Designing an antibody Fv against a VbhA antitoxin protein

The target was an antitoxin VbhA domain-containing protein from Micrococcales: MTLDDLLQSYAAGAVDRAQLVDELVRWNYAPQARPADELDDLLVDPPGSFADVEHALRQGLIDDALFDEVADRIEAEATA

The starting Fv, numbered sequentially along each chain, was: VH: QVQLTESGPGLVAPSQSLSITCTVSGFYSNVYLDHWVRQPPGKGLEWLVVIFASGDTDYNSALKSRLSISKDNSKSQVFLKMNSLQTDDTAMYYCARGPAMKYWGQGTTLTVSS VL: DIELTQSPATLSVTPGDSVSLSCRASQSVGNDLHWYQQKSHESPRLLIKYATQSISGIPSRFSGSGSGTDFTLSINSVETEDFGMYFCQQTYSGDRTFGGGTKLEIK

Predicted starting complex, target first:
Amino acid sequence: MTLDDLLQSYAAGAVDRAQLVDELVRWNYAPQARPADELDDLLVDPPGSFADVEHALRQGLIDDALFDEVADRIEAEATA
Amino acid sequence: QVQLTESGPGLVAPSQSLSITCTVSGFYSNVYLDHWVRQPPGKGLEWLVVIFASGDTDYNSALKSRLSISKDNSKSQVFLKMNSLQTDDTAMYYCARGPAMKYWGQGTTLTVSS
Amino acid sequence: DIELTQSPATLSVTPGDSVSLSCRASQSVGNDLHWYQQKSHESPRLLIKYATQSISGIPSRFSGSGSGTDFTLSINSVETEDFGMYFCQQTYSGDRTFGGGTKLEIK
Repeated sequence: MTLDDLLQSYAAGAVDRAQLVDELVRWNYAPQARPADELDDLLVDPPGSFADVEHALRQGLIDDALFDEVADRIEAEATA
Repeated sequence: QVQLTESGPGLVAPSQSLSITCTVSGFYSNVYLDHWVRQPPGKGLEWLVVIFASGDTDYNSALKSRLSISKDNSKSQVFLKMNSLQTDDTAMYYCARGPAMKYWGQGTTLTVSS
Repeated sequence: DIELTQSPATLSVTPGDSVSLSCRASQSVGNDLHWYQQKSHESPRLLIKYATQSISGIPSRFSGSGSGTDFTLSINSVETEDFGMYFCQQTYSGDRTFGGGTKLEIK
């Protein structure tokens, strides 16, 4: 299951909010593309990076509170 | 602990540009949002800009033509640039972190005066 | 832009009183409304996020209610350290606008 599959499953109602949050917190994100690549006029993040979650937020697939909860829990686990 | 520290020039002449830096110490994550917020003396808070982990940005619509934000993850730093400064840009400038701004720096004062 | 109107502009109370601070949005912001405290010469401090959610380390006498356009920050039994400015902020749409603030001061 890809990160996009998970986000689309949530949008379709097959995955509930609590389940989505748990999956996003535990997800092993791919590294994001660097914005300073001089040889590429367009910066494209790879599939499965956290940019997919940010794009879902900006598209309205997930709300701001859900995004905040994921970010808070990722921080809490990294500092524990 | 996450700690944010702003640094900037303090005093700048009108029509010049502001460059200020937010340095994040403690835990640094590529999943966080960083904001700039300013506060003129004795007045309220004005949101300026956010930069996402991806590098995507949203700017205050009234100030968009004068603002730019960037970051350097290897140095745990976020940068604000503001062009064409005027005296009413005099304010305390804060960086803040989180979708709901859980972490705030102590702020850096900018005075725009000839 | 979404405007946030805070009322009253100033609220004078005696320690031990319970108070309510109002924030009204010009259009619905759902639950994307946050409350901050700012004491003299300090940075803002997040008190309540997403209208009603508590923050670790914030005294339980602070609580939030409301949704849509009308929001309230309640302080049960005000303490002397609570005096200062209170701001609401919306993150629902557009600019992430702050309200003008309410000054809580000793009577």

All structures and effects on binding were computed, so they are plausible estimates rather than measurements.

The first mutant, heavy Gly98Arg with Pro99Val, scored above the starting design and became the baseline. Where glycine had made no steady contact, Arg98 formed salt bridges with target Asp68, Asp72 and Glu75. Val99 kept proline's contact with target Phe67 and traded Asp68 for Asp64. A positive charge among these carboxylates probably helped, though the substitutions were not tested separately.

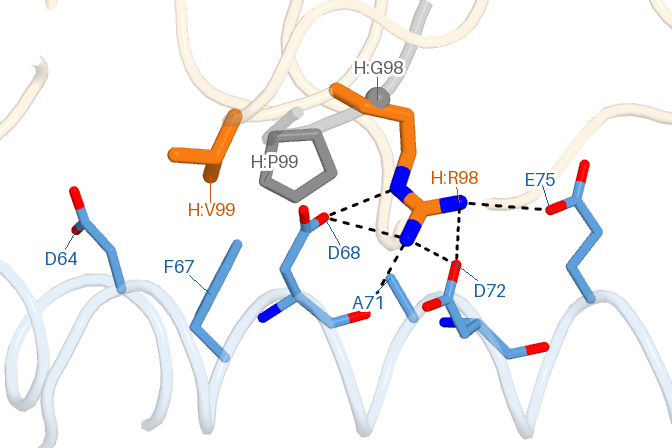
Heavy Gly98Arg and Pro99Val near target Phe67, Asp68, Asp72 and Glu75, with old side chains gray, new ones orange and target residues blue. In every panel, a dashed line is a polar contact in that particular model; the text follows the consensus of the predictions, so the two can differ.

With heavy Phe27Leu, Val31Gly and Leu33Tyr plus light Asp32Asn, computed binding went down sharply. Heavy Val31 had rested against target Phe50, Ala71 and Ile74, a hydrophobic patch that glycine could not cover. Heavy Tyr33 reached target Leu57, but the pose shifted, and heavy Phe52 and Ser54 lost contacts with target Glu54.

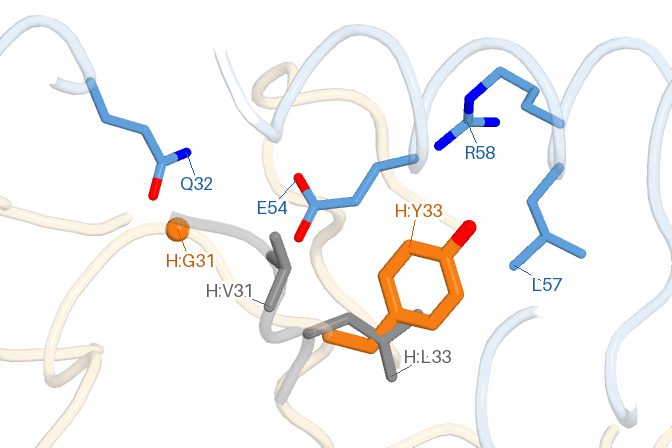
Heavy Val31Gly and Leu33Tyr near target Glu54 and Leu57, with the old binder laid onto the new pose.

Heavy Phe27Glu with Phe52Trp decreased predicted affinity. Tryptophan added contacts with target Leu57 and Phe67, but Glu27 only grazed target Ala78, where phenylalanine had packed. Trading a nonpolar ring for negative charge near an acidic helix may have outweighed the added contacts.

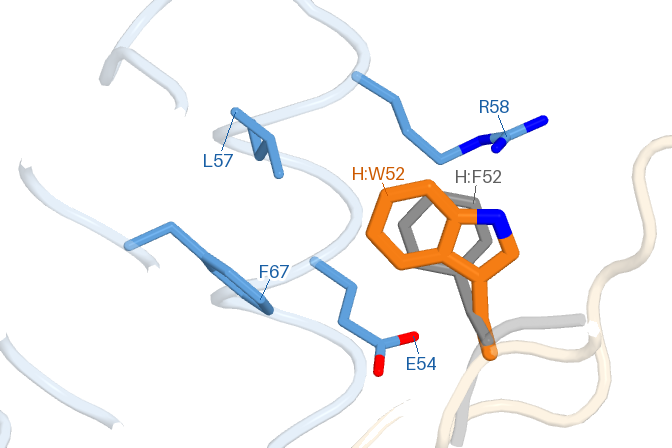
Heavy Phe52Trp near target Glu54, Leu57, Arg58 and Phe67.

Heavy Tyr32Arg with Ser54Gly scored below the baseline. Tyr32 had hydrogen-bonded to target Glu75, whereas arginine, despite its complementary charge, found no steady partner. Gly54 kept the backbone bond to target Glu54 but lost serine's side-chain bond there and its contact with target Ala51.

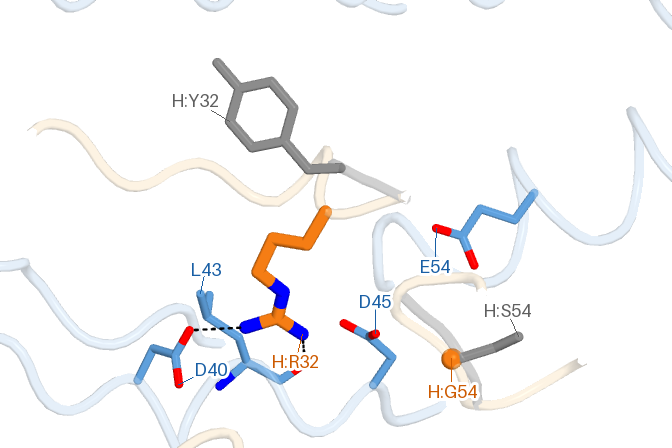
Heavy Tyr32Arg and Ser54Gly with target Asp45 and Glu54, the old binder laid onto the new pose.

Predicted affinity decreased with heavy Ala53Arg and Ser54Phe. Arg53 hydrogen-bonded to target Gln32, and Phe54 lay against target Glu54, His55 and Arg58. However, the hydrogen bonds from both original residues to Glu54 disappeared, suggesting that the new contacts were poor compensation for releasing that carboxylate.

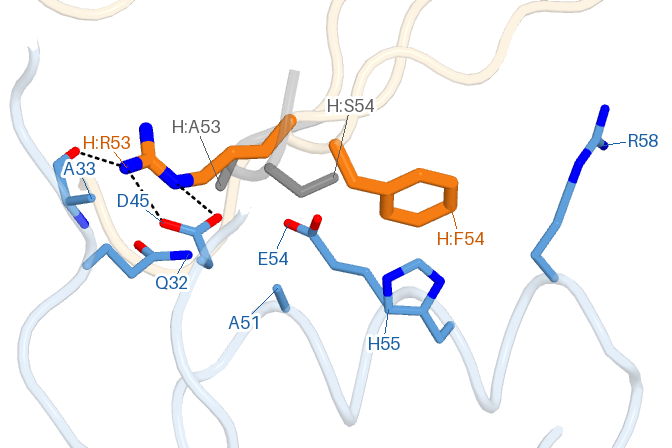
Heavy Ala53Arg and Ser54Phe near target Gln32, Glu54, His55 and Arg58.

Heavy Val99Ser with Ala100Asn increased predicted affinity, and both were carried forward. Ser99 replaced valine's packing against target Asp64 and Phe67 with a hydrogen bond to Asp64. Asn100 bonded to target Asp68, which alanine had only brushed. Small hydrogen-bond donors seemed to suit this acidic surface, though neither could be credited alone.

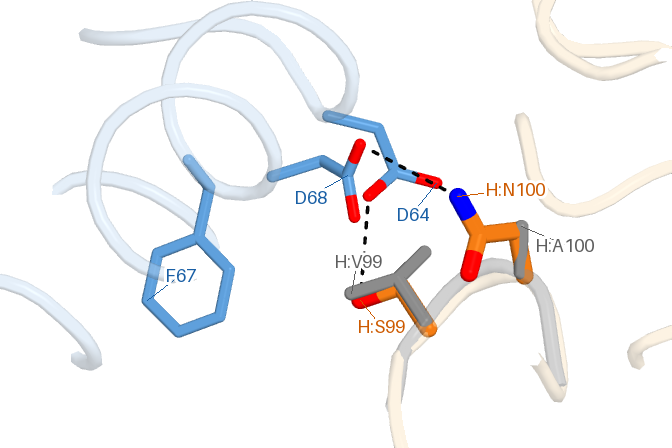
Heavy Val99Ser and Ala100Asn near target Asp64, Phe67 and Asp68.

Heavy Phe27Lys with Arg98Glu scored far below the new baseline. Lys27 gained contact with target Glu75 and Thr79, but Glu98 replaced arginine's salt bridges with a negative charge beside target Asp68 and Asp72. Heavy Ser99 and Asn100 also lost their hydrogen bonds. Repulsion was the likely main cause.

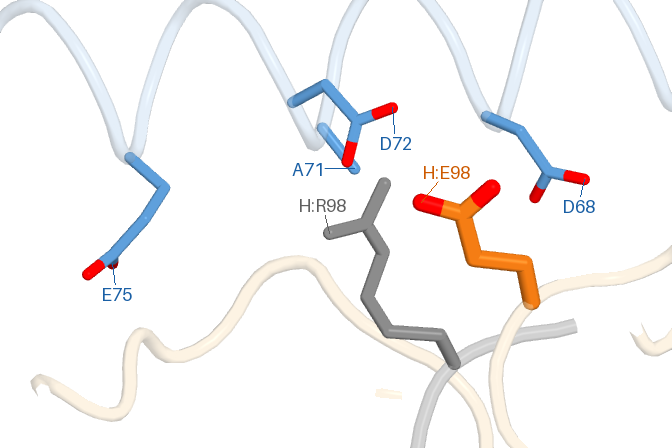
Heavy Arg98Glu near target Asp68, Asp72 and Glu75.

For light His34Ala with Tyr50Glu, computed binding went down steeply. His34 had only skimmed target Asp64, but Tyr50 had bonded to its backbone and side chain while lying against target Ala65 and Asp68. Glutamate kept just the Ala65 contact and sat near target Asp63, probably adding repulsion to the loss of the ring.

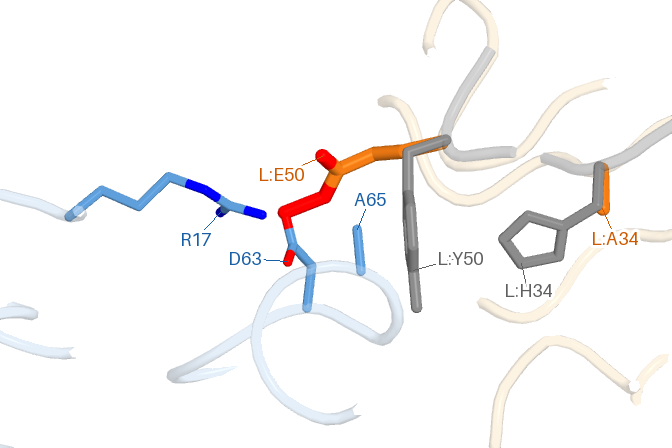
Light His34Ala and Tyr50Glu with target Asp63 and Ala65, the old binder laid onto the new pose.

Combining heavy Asp58Tyr, Asn100Gln and Tyr103Gly with light Tyr50Ser greatly decreased predicted affinity. The original residues had supplied a salt bridge to target Arg58 and hydrogen bonds to target Asp68, Glu75 and Asp64. The mutant could not be placed reliably on the target, so its contacts offered no explanation.

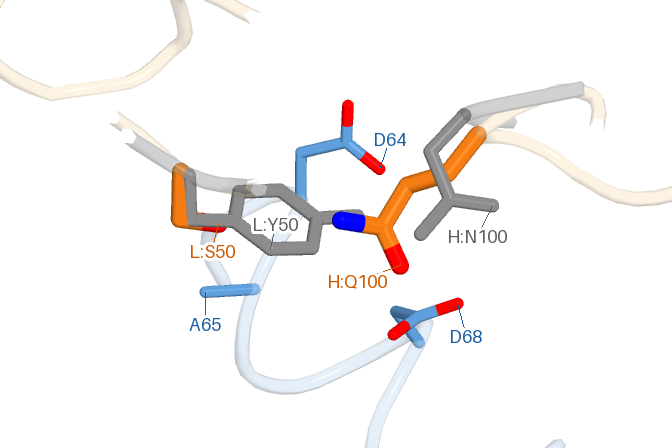
Light Tyr50Ser and heavy Asn100Gln near target Asp64 and Asp68, with the mutant laid onto the baseline's pose.

The mutant with heavy Ala53Tyr, Asn100Lys and Tyr103His plus light Tyr50Arg scored below the baseline. Tyr53 added packing against target Gln32, Phe50 and Ala51, and His103 preserved the bond to target Glu75. Lys100 and Arg50 formed salt bridges with target Asp64, while its hydrogen bonds from heavy Ser99 and light Tyr50 and Thr91 vanished. Those neutral donors may have fitted Asp64 better than long charged side chains.

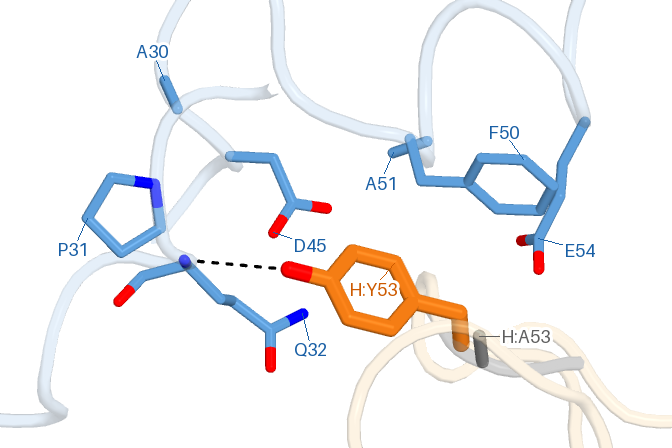
Heavy Ala53Tyr near target Gln32, Phe50, Ala51 and Glu54.

Heavy Tyr32Phe with light Asp32Asn left computed binding essentially unchanged. The ring's contact moved from target Glu75 to Ala71, and asparagine removed a like charge beside target Asp64. Either the hydroxyl and the charge mattered little, or their effects cancelled. The baseline was retained.

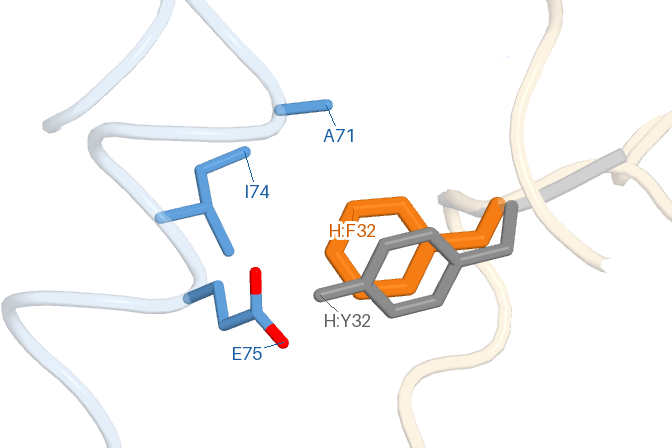
Heavy Tyr32Phe near target Ala71, Ile74 and Glu75.

Computed binding went down with heavy Tyr32Ala, Ala53Ser and Arg98Gly plus light Thr91Ser. Ser53 gained hydrogen bonds to target Gln32 and Glu54, but Gly98 lost all of arginine's salt bridges. Ala32 scarcely reached target Glu75, and Ser91 dropped threonine's bond to target Asp64. The losses along the acidic helix presumably dominated.

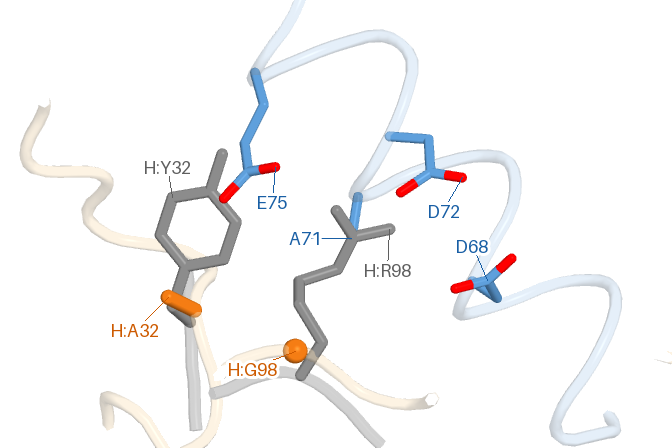
Heavy Arg98Gly and Tyr32Ala near target Asp68, Asp72 and Glu75.

Heavy Lys102Gln with Tyr103Arg brought a large decrease in predicted affinity. Lys102 had formed a salt bridge with target Asp72, and Tyr103 had leaned on and bonded to target Glu75. Neither replacement made steady contact, suggesting that positive charge helped only where it could reach a partner.

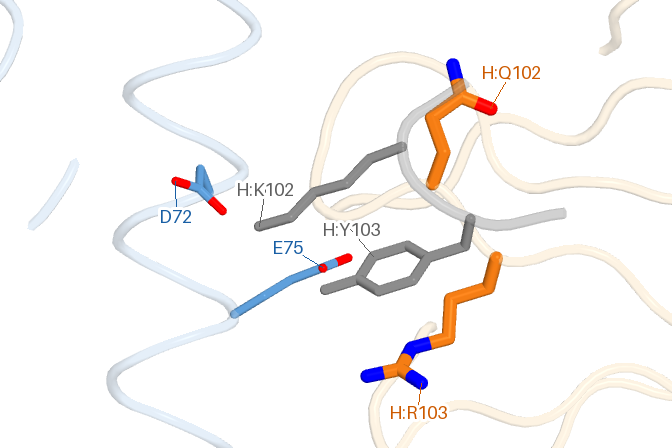
Heavy Lys102Gln and Tyr103Arg with target Asp72 and Glu75.

With heavy Tyr28Ser, Tyr32His and Asn100Ala plus light Ala51Val, computed binding went up, and this mutant became the baseline. Tyr28 had lacked steady contacts, whereas Ser28 touched target Ala78 and bonded through its backbone to target Glu75. Heavy His32 and Ser29 also bonded to Glu75, while heavy Arg98 and Tyr103 lost their bonds to it. Ala100 gave up the bond to target Asp68, and Val51 made no steady contact. The CDR-H1 loop's new hold on Glu75 plausibly outweighed the losses.

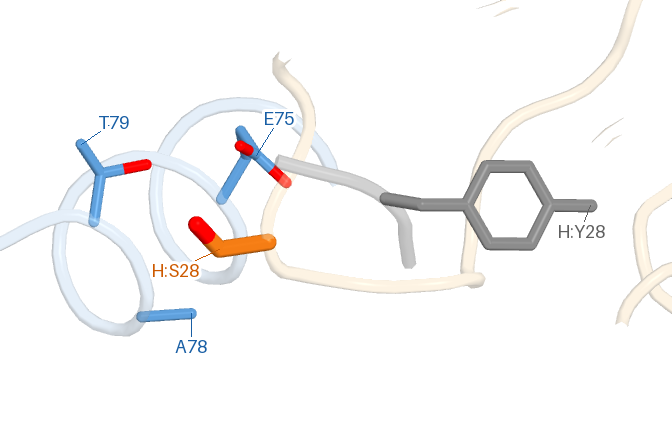
Heavy Tyr28Ser near target Glu75, Ala78 and Thr79.

Heavy Arg98His with Ser99Tyr scored below this baseline. Histidine, shorter and mostly neutral, bonded to target Glu75 but lost the salt bridges to Asp68 and Asp72. Tyr99 gained a backbone bond to target Asp68, yet only rested against Asp64, where serine had hydrogen-bonded. Poorer charge pairing probably contributed.

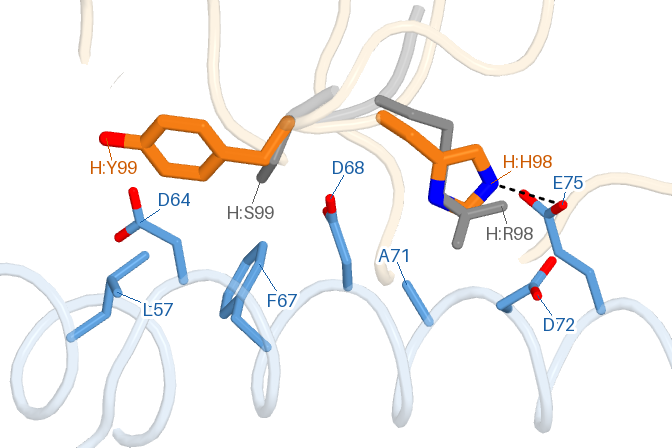
Heavy Arg98His and Ser99Tyr near target Asp64, Asp68, Asp72 and Glu75.

Predicted affinity decreased for heavy Ser99Thr with light Tyr50Asn. Thr99 bonded to target Asp68 instead of Asp64, and Asn50 retained only tyrosine's contact with target Ala65. Heavy Arg98 also lost its salt bridge to Asp68. Threonine's extra packing apparently could not make up for these losses.

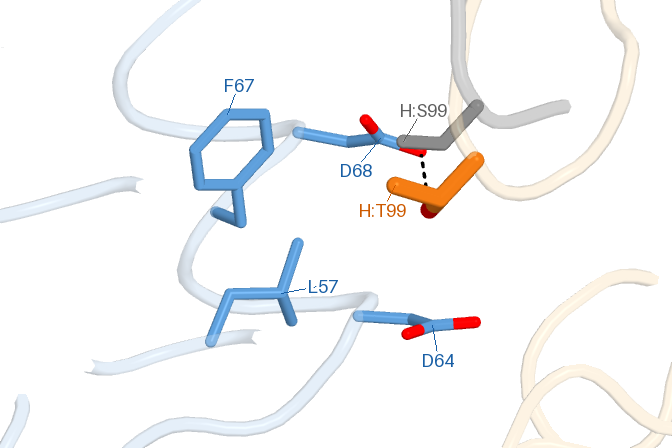
Heavy Ser99Thr near target Asp64, Phe67 and Asp68.

The best design carried heavy Tyr28Ser, Tyr32His, Gly98Arg and Pro99Ser with light Ala51Val, and scored far above the start with a confidently predicted interface: VH: QVQLTESGPGLVAPSQSLSITCTVSGFSSNVHLDHWVRQPPGKGLEWLVVIFASGDTDYNSALKSRLSISKDNSKSQVFLKMNSLQTDDTAMYYCARRSAMKYWGQGTTLTVSS VL: DIELTQSPATLSVTPGDSVSLSCRASQSVGNDLHWYQQKSHESPRLLIKYVTQSISGIPSRFSGSGSGTDFTLSINSVETEDFGMYFCQQTYSGDRTFGGGTKLEIK

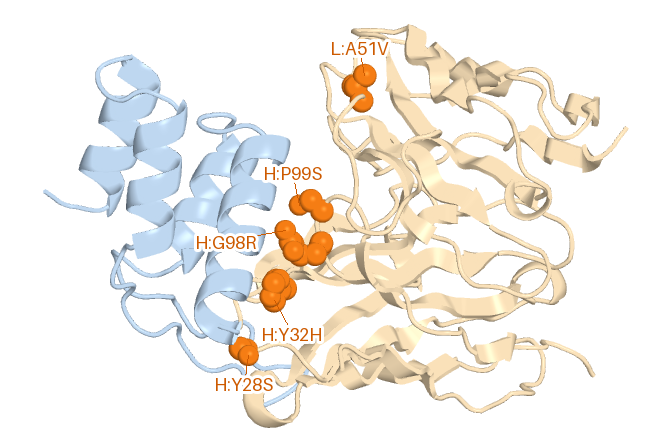
The final complex, with the target pale blue, the binder pale orange and side chains that differ from the start as orange spheres.

Overall, the predictions favored a binder that met the target's acidic helix with well-placed donors and positive charge. That meant arginine at heavy 98 for target Asp68 and Asp72, supported by light Lys49, and hydroxyls from light Tyr50, light Thr91 and heavy Ser99 for target Asp64. Heavy Ser28, Ser29 and His32 surrounded target Glu75. Elsewhere, the favored design kept nonpolar heavy Val31 on the hydrophobic patch, small heavy Ala53 and Ser54 bonded to target Glu54, and acidic heavy Asp58 paired with target Arg58.

The predictions disfavored mutants that replaced heavy Arg98 or light Tyr50, especially with glutamate, removed the heavy Val31 side chain, or changed heavy Lys102 and Tyr103 together. Simply adding arginine near this acidic target was not enough. Because substitutions always came in groups, each preference for a single position remained an inference.